Side-chain replacements in a minibinder against the thioesterase PaaI

The target is the acyl-coenzyme A thioesterase PaaI.

Target sequence: MSVGEKDKFAKHCGIELIEAGEGRAKAKMEIQPFHFNGVGIVQGGAIFTLADLTFAAASNSHDHVAVAINTNISFIKATKSGTLYAEAKEINPRGRVGSYSVTVTNDEEEVIAVFEGLAYRKF

Starting binder sequence: SEEEEIDEVVEILKRLIVELSESGDDEALLAVVRYIVARPEVLRRLIESVAGDSTMSALLYYLLEDAEEMGEMTDEQARRVAETFKRAHQ

Structure prediction before any mutation:
């Protein structure tokens, strides 16, 4: 099973991995009422989970296992409806530490969040 | 002094680990690991010196764990690495 298929929490959040390979990954999450925080917008933790799964899929899309060593997210725009999309891109394809950027967008291609991750690439 | 020499070596090793990890020179990186695990006081000081840097600590931890899995250290060396990490986080 892929990284996305094994992540039961992400699955319960409604996160679907669209593609992964060659240091890239895309995922989506259809917004549901259970994603909302106390003020009626999508909880930052759900957005982080979407981005984090996408980062994990991208960093593990090669022949080696990769484990996260650092992540950071910035929330840019609140959202209440529609579908969120995450796209991860590998910055450096070589070395023991891989850097990845993940952009989370809505149906209008507006940026909802930006995420950066570092992964250790196992031998 | 001996302590100053160990501290100088530790600072060099931190730079080498980062540089060799970035370049992907795996053979040189593993040679650095073998040097560290053969010298208990260097190992201890290195782990302590990075304990406040969560990213560097994680890198060192996974690098040493990976080296163990590849057979780059004896069972005794591996046990010492694990114990040294445990003590540094108490």

All structures and outcomes described here come from computational prediction, not measurement, and real binding may differ.

Round 1 tests Glu22→Ser + Ser23→Met + Tyr62→Trp on the starting binder, the initial reference. Glu22 and Ser23, in helix 1, graze the target's Arg94 loop, while Tyr62, in helix 4, rests on target strand residues Val67, Ile69 and Tyr120. Predicted binding is essentially unchanged, so the reference stays. Met23 makes a backbone hydrogen bond to target Arg94, and Trp62 keeps two of its partners but loses target Ile69, suggesting that another aromatic ring is tolerated here.

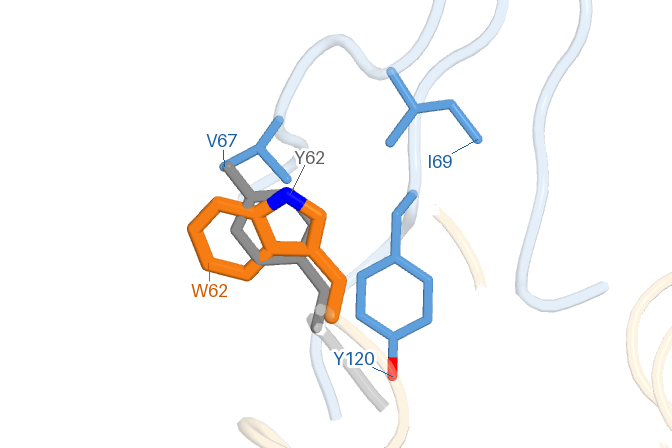
Tyr62→Trp beside target Val67, Ile69 and Tyr120, with the old side chain gray, the new one orange and target residues blue. Only one of the repeated predictions is pictured each time, with dashes for its possible hydrogen bonds; the text goes by what most predictions agree on, which may be fewer bonds.

Round 2 introduces Glu5→Arg + Met70→Leu. Glu5 has no stable target contact, and Met70, in helix 4, leans on target Phe123. The pair is expected to enhance affinity and becomes the reference. Arg5 stays off the interface, Leu70 keeps the hydrophobic contact, and binder Glu65 and Asp66 gain salt bridges to target Lys122. Those bridges may explain the gain, though neither replacement can be credited alone.

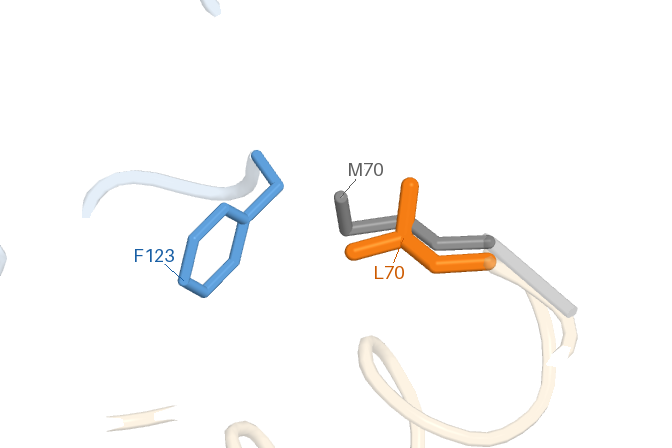
Met70→Leu beside target Phe123.

Round 3 combines Ser21→Leu + Glu48→Gln + Ala58→Leu + Ala82→Ser. Ser21 forms a backbone-to-backbone hydrogen bond with target Arg96, Ala58 touches target Ile69, and the other two lie off the interface. This variant is a better predicted binder, and all four replacements are carried forward. Leu21 keeps the bond and adds packing against target Arg96 and Val97, while Leu58 and now Leu59 both meet target Ile69. Fuller burial of nonpolar surface is a plausible reason.

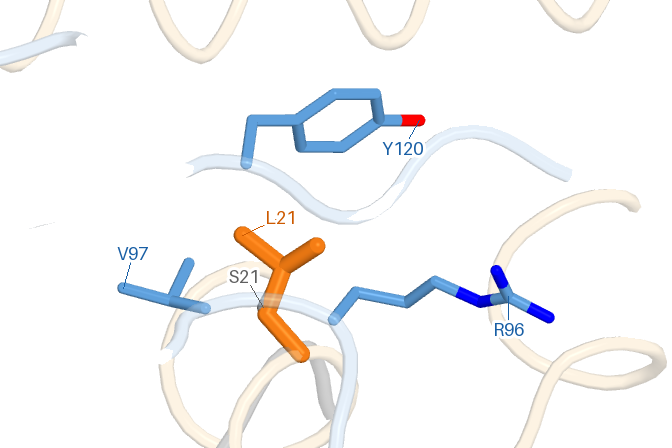
Ser21→Leu beside target Arg96, Val97 and Tyr120.

Round 4 makes Asp26→Gln + Leu59→Tyr + Glu69→Met. Asp26, in helix 2, forms a salt bridge with target Arg96 and touches Phe123. Leu59 sits against target Ile69, Val97 and Tyr120, and Glu69 brushes target Lys122. The set is predicted to weaken binding greatly and is dropped. Gln26 loses the bridge, Tyr59 loses target Tyr120, Met69 has no lasting contact, and binder Leu30 leaves target Phe123. Both the missing charge and the bulky ring may contribute.

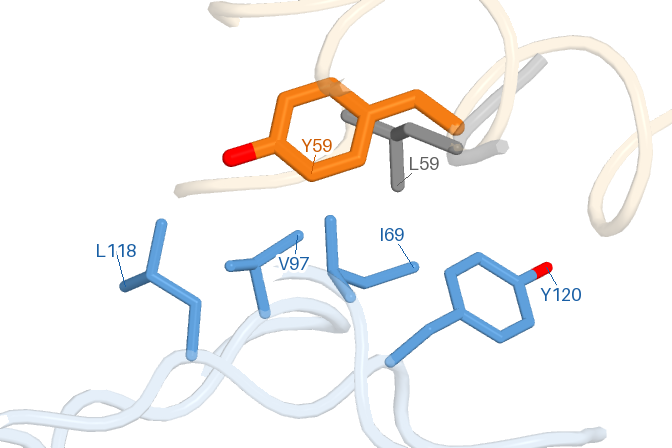
Leu59→Tyr beside target Ile69, Val97, Leu118 and Tyr120.

Round 5 applies Leu21→Glu + Gly24→Ser + Leu59→Val. Both leucines contact target Val97, among other residues, and the loop residue Gly24 skims target Gly95. Together these are expected to hurt badly. Ser24 gains a hydrogen bond to the target Gly95 backbone, but Glu21 loses target Val97 and Val59 scarcely reaches its former partners. The new bond probably cannot repay the lost hydrophobic packing.

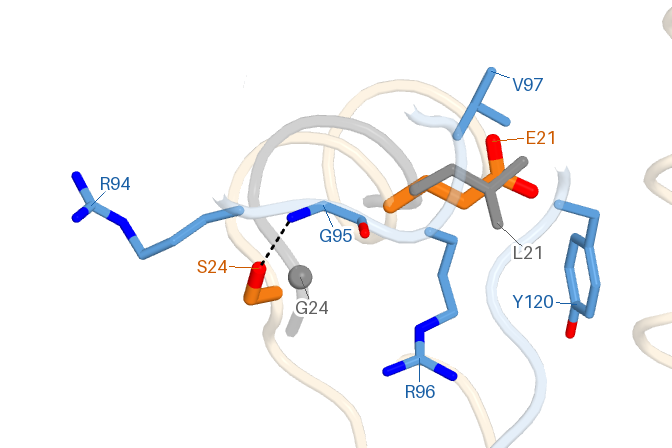
Leu21→Glu + Gly24→Ser beside target Arg94, Gly95, Arg96, Val97 and Tyr120.

Round 6 tries Leu21→Asp + Glu22→Ile + Gly24→Ala + Leu58→Ile. Leu21 lies against target Arg96 and Val97, Glu22 and Gly24 skim the adjoining target loop, and Leu58 covers target Ile69. The result is a much poorer predicted binder. Asp21 trades target Val97 for Gly95, and Ile22 and Ala24 merely brush target Arg94. Ile58 keeps its contact, but binder Thr55 loses its hydrogen bond to target Asn70 and Leu59 leaves target Ile69, suggesting that helix 4 sits less well.

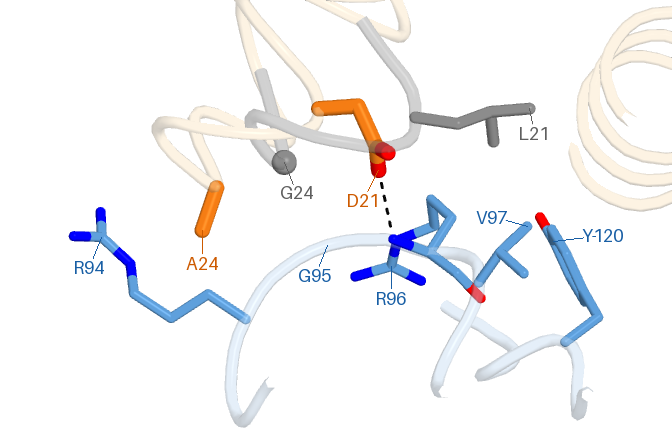
Leu21→Asp + Gly24→Ala beside target Arg94, Gly95, Arg96, Val97 and Tyr120.

Round 7 pairs Glu22→Phe + Ile36→Val. Glu22 only grazes target Arg94 and Gly95, and Ile36 is off the interface. Expected affinity hardly moves, and the reference is retained. Phe22 reaches target Val97 while Val36 makes no contact, so this added hydrophobic packing appears insufficient to matter here.

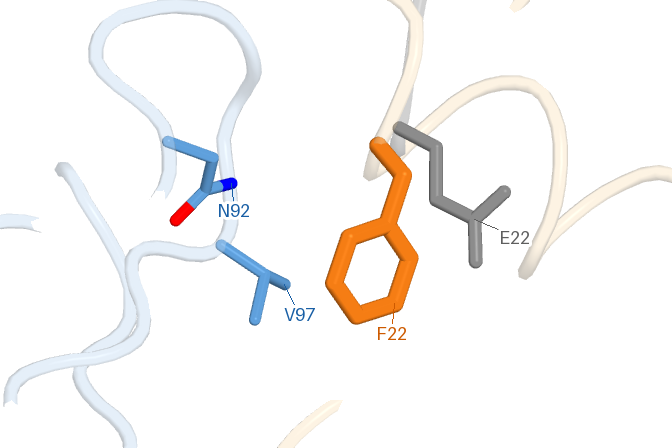
Glu22→Phe beside target Asn92 and Val97.

Round 8 tests Asp26→Tyr + Leu58→Glu + Leu63→Phe. Asp26 pairs with target Arg96, Leu58 covers target Ile69, and Leu63, in helix 4, lightly touches target Tyr120 and Phe123. Binding is predicted to weaken severely. The binder cannot be placed reliably, so its new contacts are unknown. Removing a salt bridge, putting a charge against a nonpolar residue and adding bulk are all possible causes.

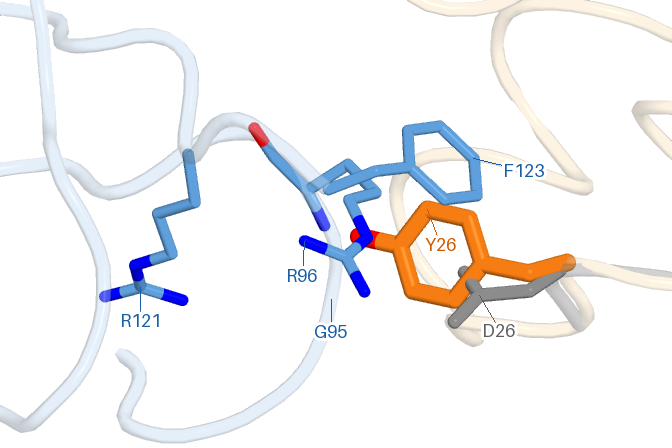
Asp26→Tyr beside target Gly95, Arg96, Arg121 and Phe123, with the variant overlaid on the reference pose.

Round 9 makes Glu22→Met + Leu63→Met + Asp66→Met + Glu69→Met. Asp66, in helix 4, hydrogen-bonds to target Tyr120 and the Phe123 backbone and forms a salt bridge with Lys122; the other three make only glancing contacts. The set is expected to reduce affinity sharply. Met22 engages target Asn92 and Val97, but Met66 touches only target Arg96, and binder Asp26 and Leu30 both leave target Phe123. Loss of the polar network around the aspartate is the likeliest explanation.

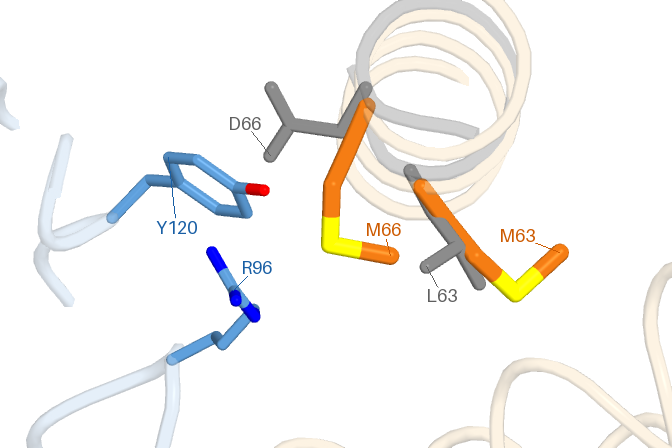
Asp66→Met + Leu63→Met beside target Arg96 and Tyr120, with the reference overlaid on the new pose.

Round 10 brings Leu29→Thr + Leu59→Met + Leu63→Met. Leu29, in helix 2, brushes target Arg96 and Phe123, Leu59 contacts target Ile69, Val97 and Tyr120, and Leu63 grazes the target aromatics. These are expected neither to help nor to hurt, and are not kept. Thr29 settles on target Phe123, Met59 retains target Ile69 and Val97, and Met63 stays peripheral. Flexible methionine seems an adequate stand-in for leucine.

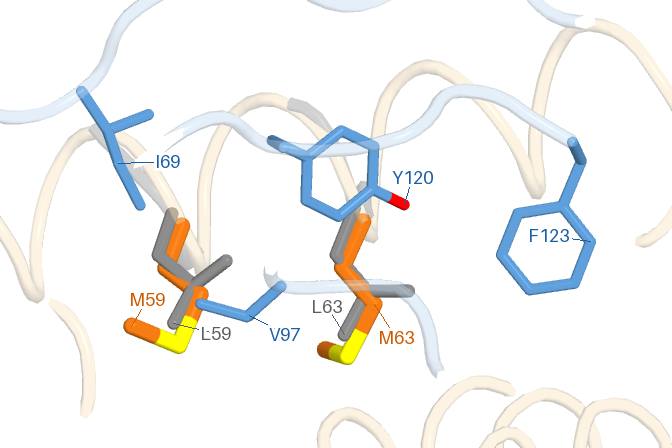
Leu59→Met + Leu63→Met beside target Ile69, Val97, Tyr120 and Phe123.

Round 11 combines Glu22→Arg + Leu59→Phe + Leu63→Phe. Of the original residues, only Leu59 is firmly engaged, with target Ile69, Val97 and Tyr120. The variant is a poorer predicted binder. Arg22 remains marginal, Phe63 packs against target Tyr120 and Phe123, and Phe59 loses target Val97. Both salt bridges to target Lys122 disappear, perhaps because the two rings displace helix 4.

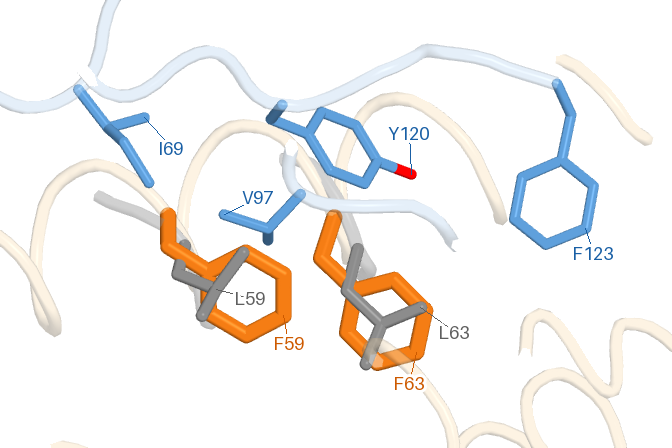
Leu59→Phe + Leu63→Phe beside target Ile69, Val97, Tyr120 and Phe123.

Round 12 introduces Leu21→Phe + Asp26→Asn + Thr55→Ile. Leu21 touches target Arg96 and Val97, Asp26 pairs with target Arg96, and Thr55, in helix 4, hydrogen-bonds to target Asn70. A large drop in affinity is predicted. Phe21 loses target Val97, Asn26 offers only a neutral hydrogen bond to the arginine, and Ile55 touches the asparagine without bonding. Binder Glu65 also loses its salt bridge. Similar shapes apparently do not compensate for the missing charge and hydroxyl.

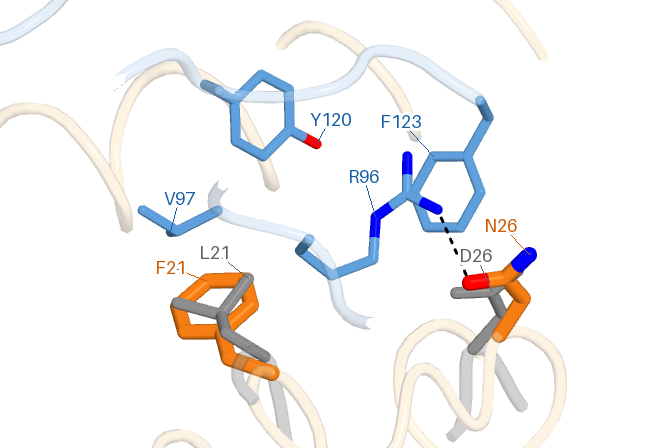
Leu21→Phe + Asp26→Asn beside target Arg96, Val97, Tyr120 and Phe123.

Round 13 applies Leu30→Phe + Thr55→Gly + Leu63→Ile + Asp66→Glu. Leu30 rests on target Phe123, Thr55 bonds to target Asn70, Leu63 is peripheral, and Asp66 engages target Tyr120, Lys122 and Phe123. The combination is expected to hurt greatly. No dependable binding arrangement emerges, leaving the cause unresolved. Glycine removes a hydroxyl and may loosen the helix, while glutamate may be too long for the aspartate's bonds.

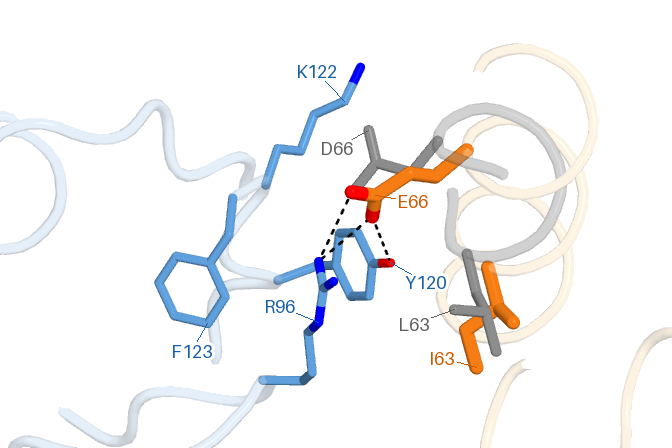
Asp66→Glu + Leu63→Ile beside target Arg96, Tyr120, Lys122 and Phe123.

Round 14 tries Leu29→Tyr + Leu63→Tyr. Both leucines lightly touch target Phe123, with Leu29 also near target Arg96 and Leu63 near target Tyr120. The pair is predicted to weaken binding drastically. The placement of the binder is too uncertain to assign contacts. Two large rings may crowd the interface or disturb the binder's own helix packing.

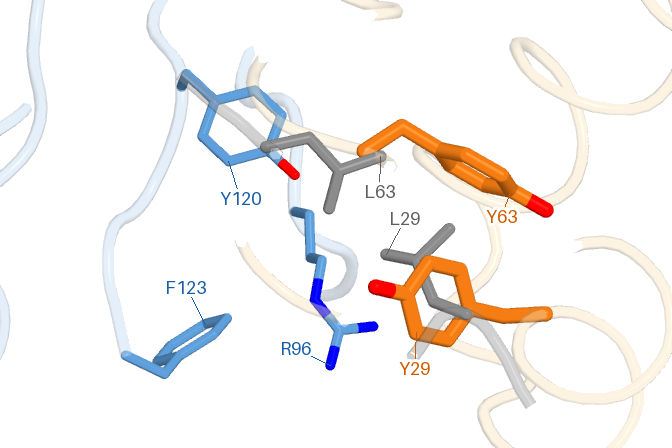
Leu29→Tyr + Leu63→Tyr beside target Arg96, Tyr120 and Phe123.

Round 15 tests Ser23→Glu + Leu58→Met + Glu69→His. Ser23 skims target Gly95, Leu58 covers target Ile69, and Glu69 brushes target Lys122. Predicted binding stays level, as the reference is left in place. Met58 preserves the nonpolar contact, Glu23 remains marginal, and His69 has no stable partner. Binder positions 23 and 69 seem to contribute little.

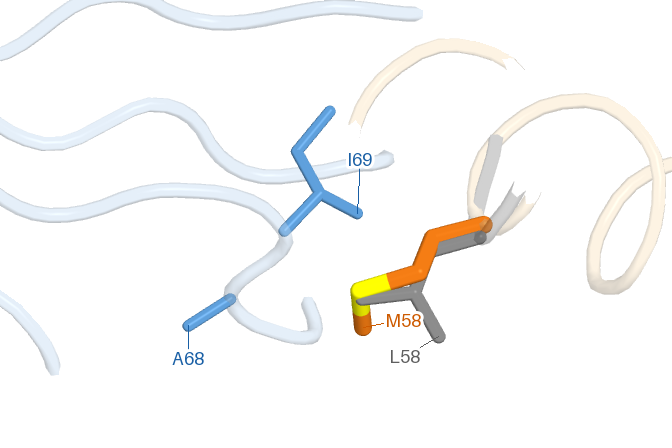
Leu58→Met beside target Ala68 and Ile69.

Round 16 makes Glu22→Phe + Leu59→Met + Glu69→Lys. The glutamates graze the target, at the Arg94 loop and Lys122 respectively, and Leu59 contacts target Ile69, Val97 and Tyr120. The set is predicted to strengthen binding and becomes the reference. Phe22 and Met59 both meet target Val97, and binder Leu21 gains a backbone hydrogen bond to it, which may be the benefit. However, Lys69 lies near the like-charged target Lys122, and Asp66 loses its bridge there. Since Phe22 and Met59 each appeared in neutral rounds, the contacts explain this gain only partly.

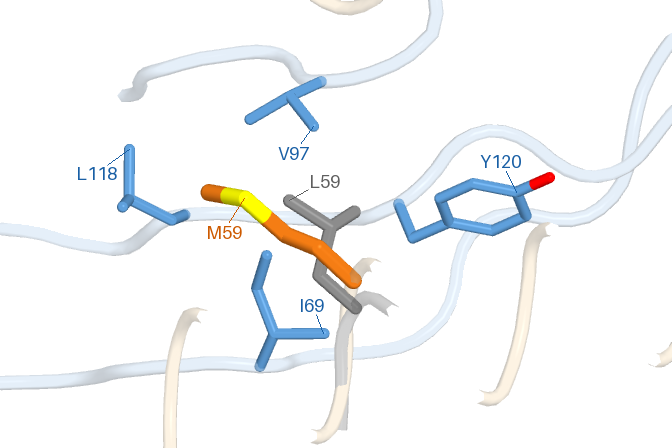
Leu59→Met beside target Ile69, Val97, Leu118 and Tyr120.

Round 17 combines Asp26→Tyr + Tyr62→Phe + Leu63→Met + Leu70→Tyr. Asp26 pairs with target Arg96, Tyr62 spans target Val67, Ile69 and Tyr120, Leu63 is peripheral, and Leu70 leans on target Phe123. These are expected to reduce affinity and are discarded. Tyr26, Met63 and Tyr70 all form hydrogen bonds, and Asp66 takes over the bridge to target Arg96. Yet Phe62 trades target Val67 for Lys122, and binder positions 26, 30 and 66 lose target Phe123, which probably outweighs the new bonds.

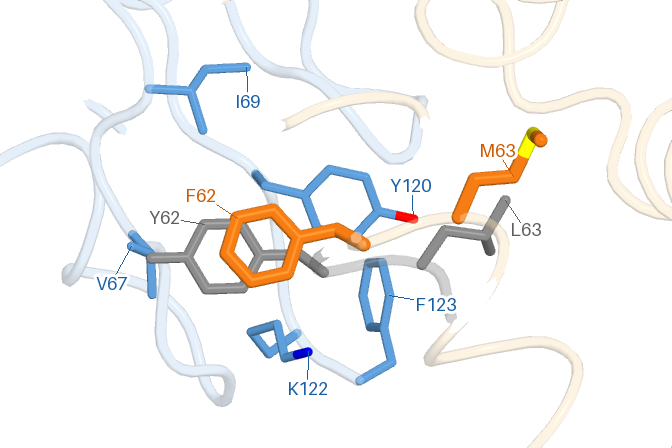
Tyr62→Phe + Leu63→Met beside target Val67, Ile69, Tyr120, Lys122 and Phe123.

Round 18 applies Val9→Ile + Leu21→Ser + Met59→Leu + Leu70→Met, three of which restore starting residues. Val9 is off the interface, while Leu21 touches target Arg96 and Val97, Met59 target Ile69 and Val97, and Leu70 target Phe123. No appreciable change in affinity is predicted, and the reference stands. Ser21 keeps both backbone hydrogen bonds, Leu59 exchanges target Ile69 for Tyr120, and Met70 keeps its contact. The backbone pairing at position 21 thus seems not to require leucine.

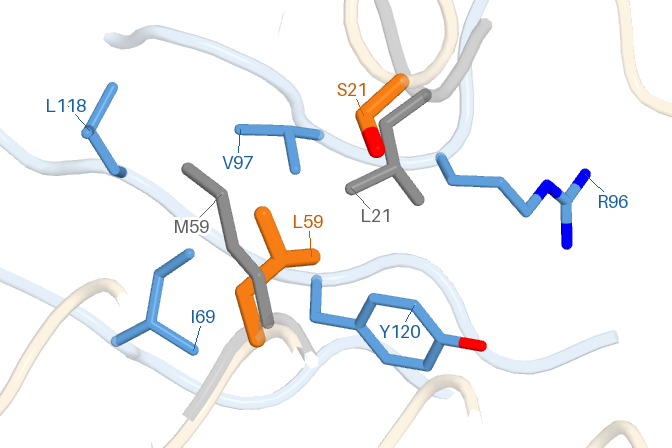
Leu21→Ser + Met59→Leu beside target Ile69, Arg96, Val97, Leu118 and Tyr120.

Round 19 pairs Gly52→Pro, in a loop, + Ala67→Gly, in helix 4. Neither original residue has a stable target contact. The variant is a comparable predicted binder and is not adopted. The new residues also stay clear of the target, and any change in backbone flexibility appears to matter little.

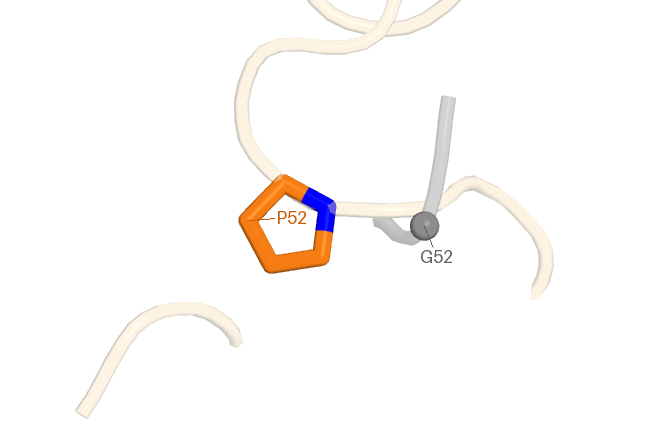
Gly52→Pro, with the reference overlaid on the new pose and no target residue near enough to draw.

The best design overall comes from round 16 and carries the replacements of rounds 2, 3 and 16. It is a far better predicted binder than the starting design, with a confidently modelled interface.

Final binder sequence: SEEERIDEVVEILKRLIVELLFSGDDEALLAVVRYIVARPEVLRRLIQSVAGDSTMSLMLYYLLEDAEKLGEMTDEQARRVSETFKRAHQ

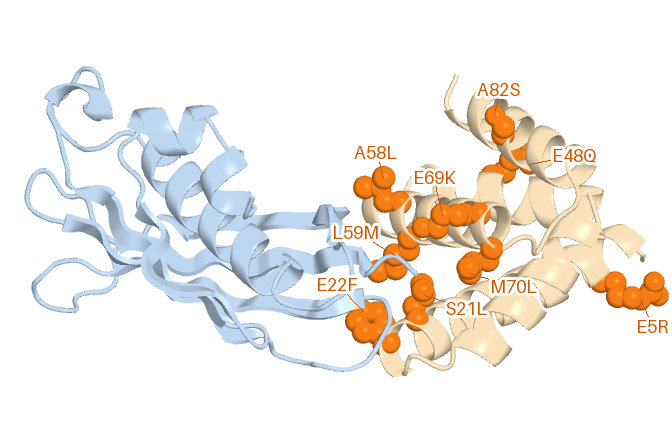
The final complex, with the target pale blue, the binder pale orange and side chains that differ from the start as orange spheres.

The predictions favor nonpolar cover for the target's Val67, Ile69, Val97, Tyr120 and Phe123. On the binder, this means leucine or methionine at 58, 59 and 70, tyrosine or tryptophan at 62, and leucine at 30. Position 21, as leucine or serine, pairs its backbone with target Arg96 and Val97, with Phe22 packing alongside.

They also favor specific polar partners: binder Asp26 for target Arg96, Thr55 for target Asn70, and Asp66 for target Tyr120 and the Phe123 backbone, with Glu65 bridging to target Lys122. Every variant that replaces Asp26, Thr55 or Asp66 is a poorer predicted binder, even when the substitution looks conservative. Binder positions 23 and 69 are more permissive.

The predictions disfavor acidic residues or phenylalanine at binder position 21, glutamate at 58, valine or aromatic rings at 59, and aromatic rings at 63. Because every round changes several residues together, these preferences are inferred from patterns and are not isolated effects.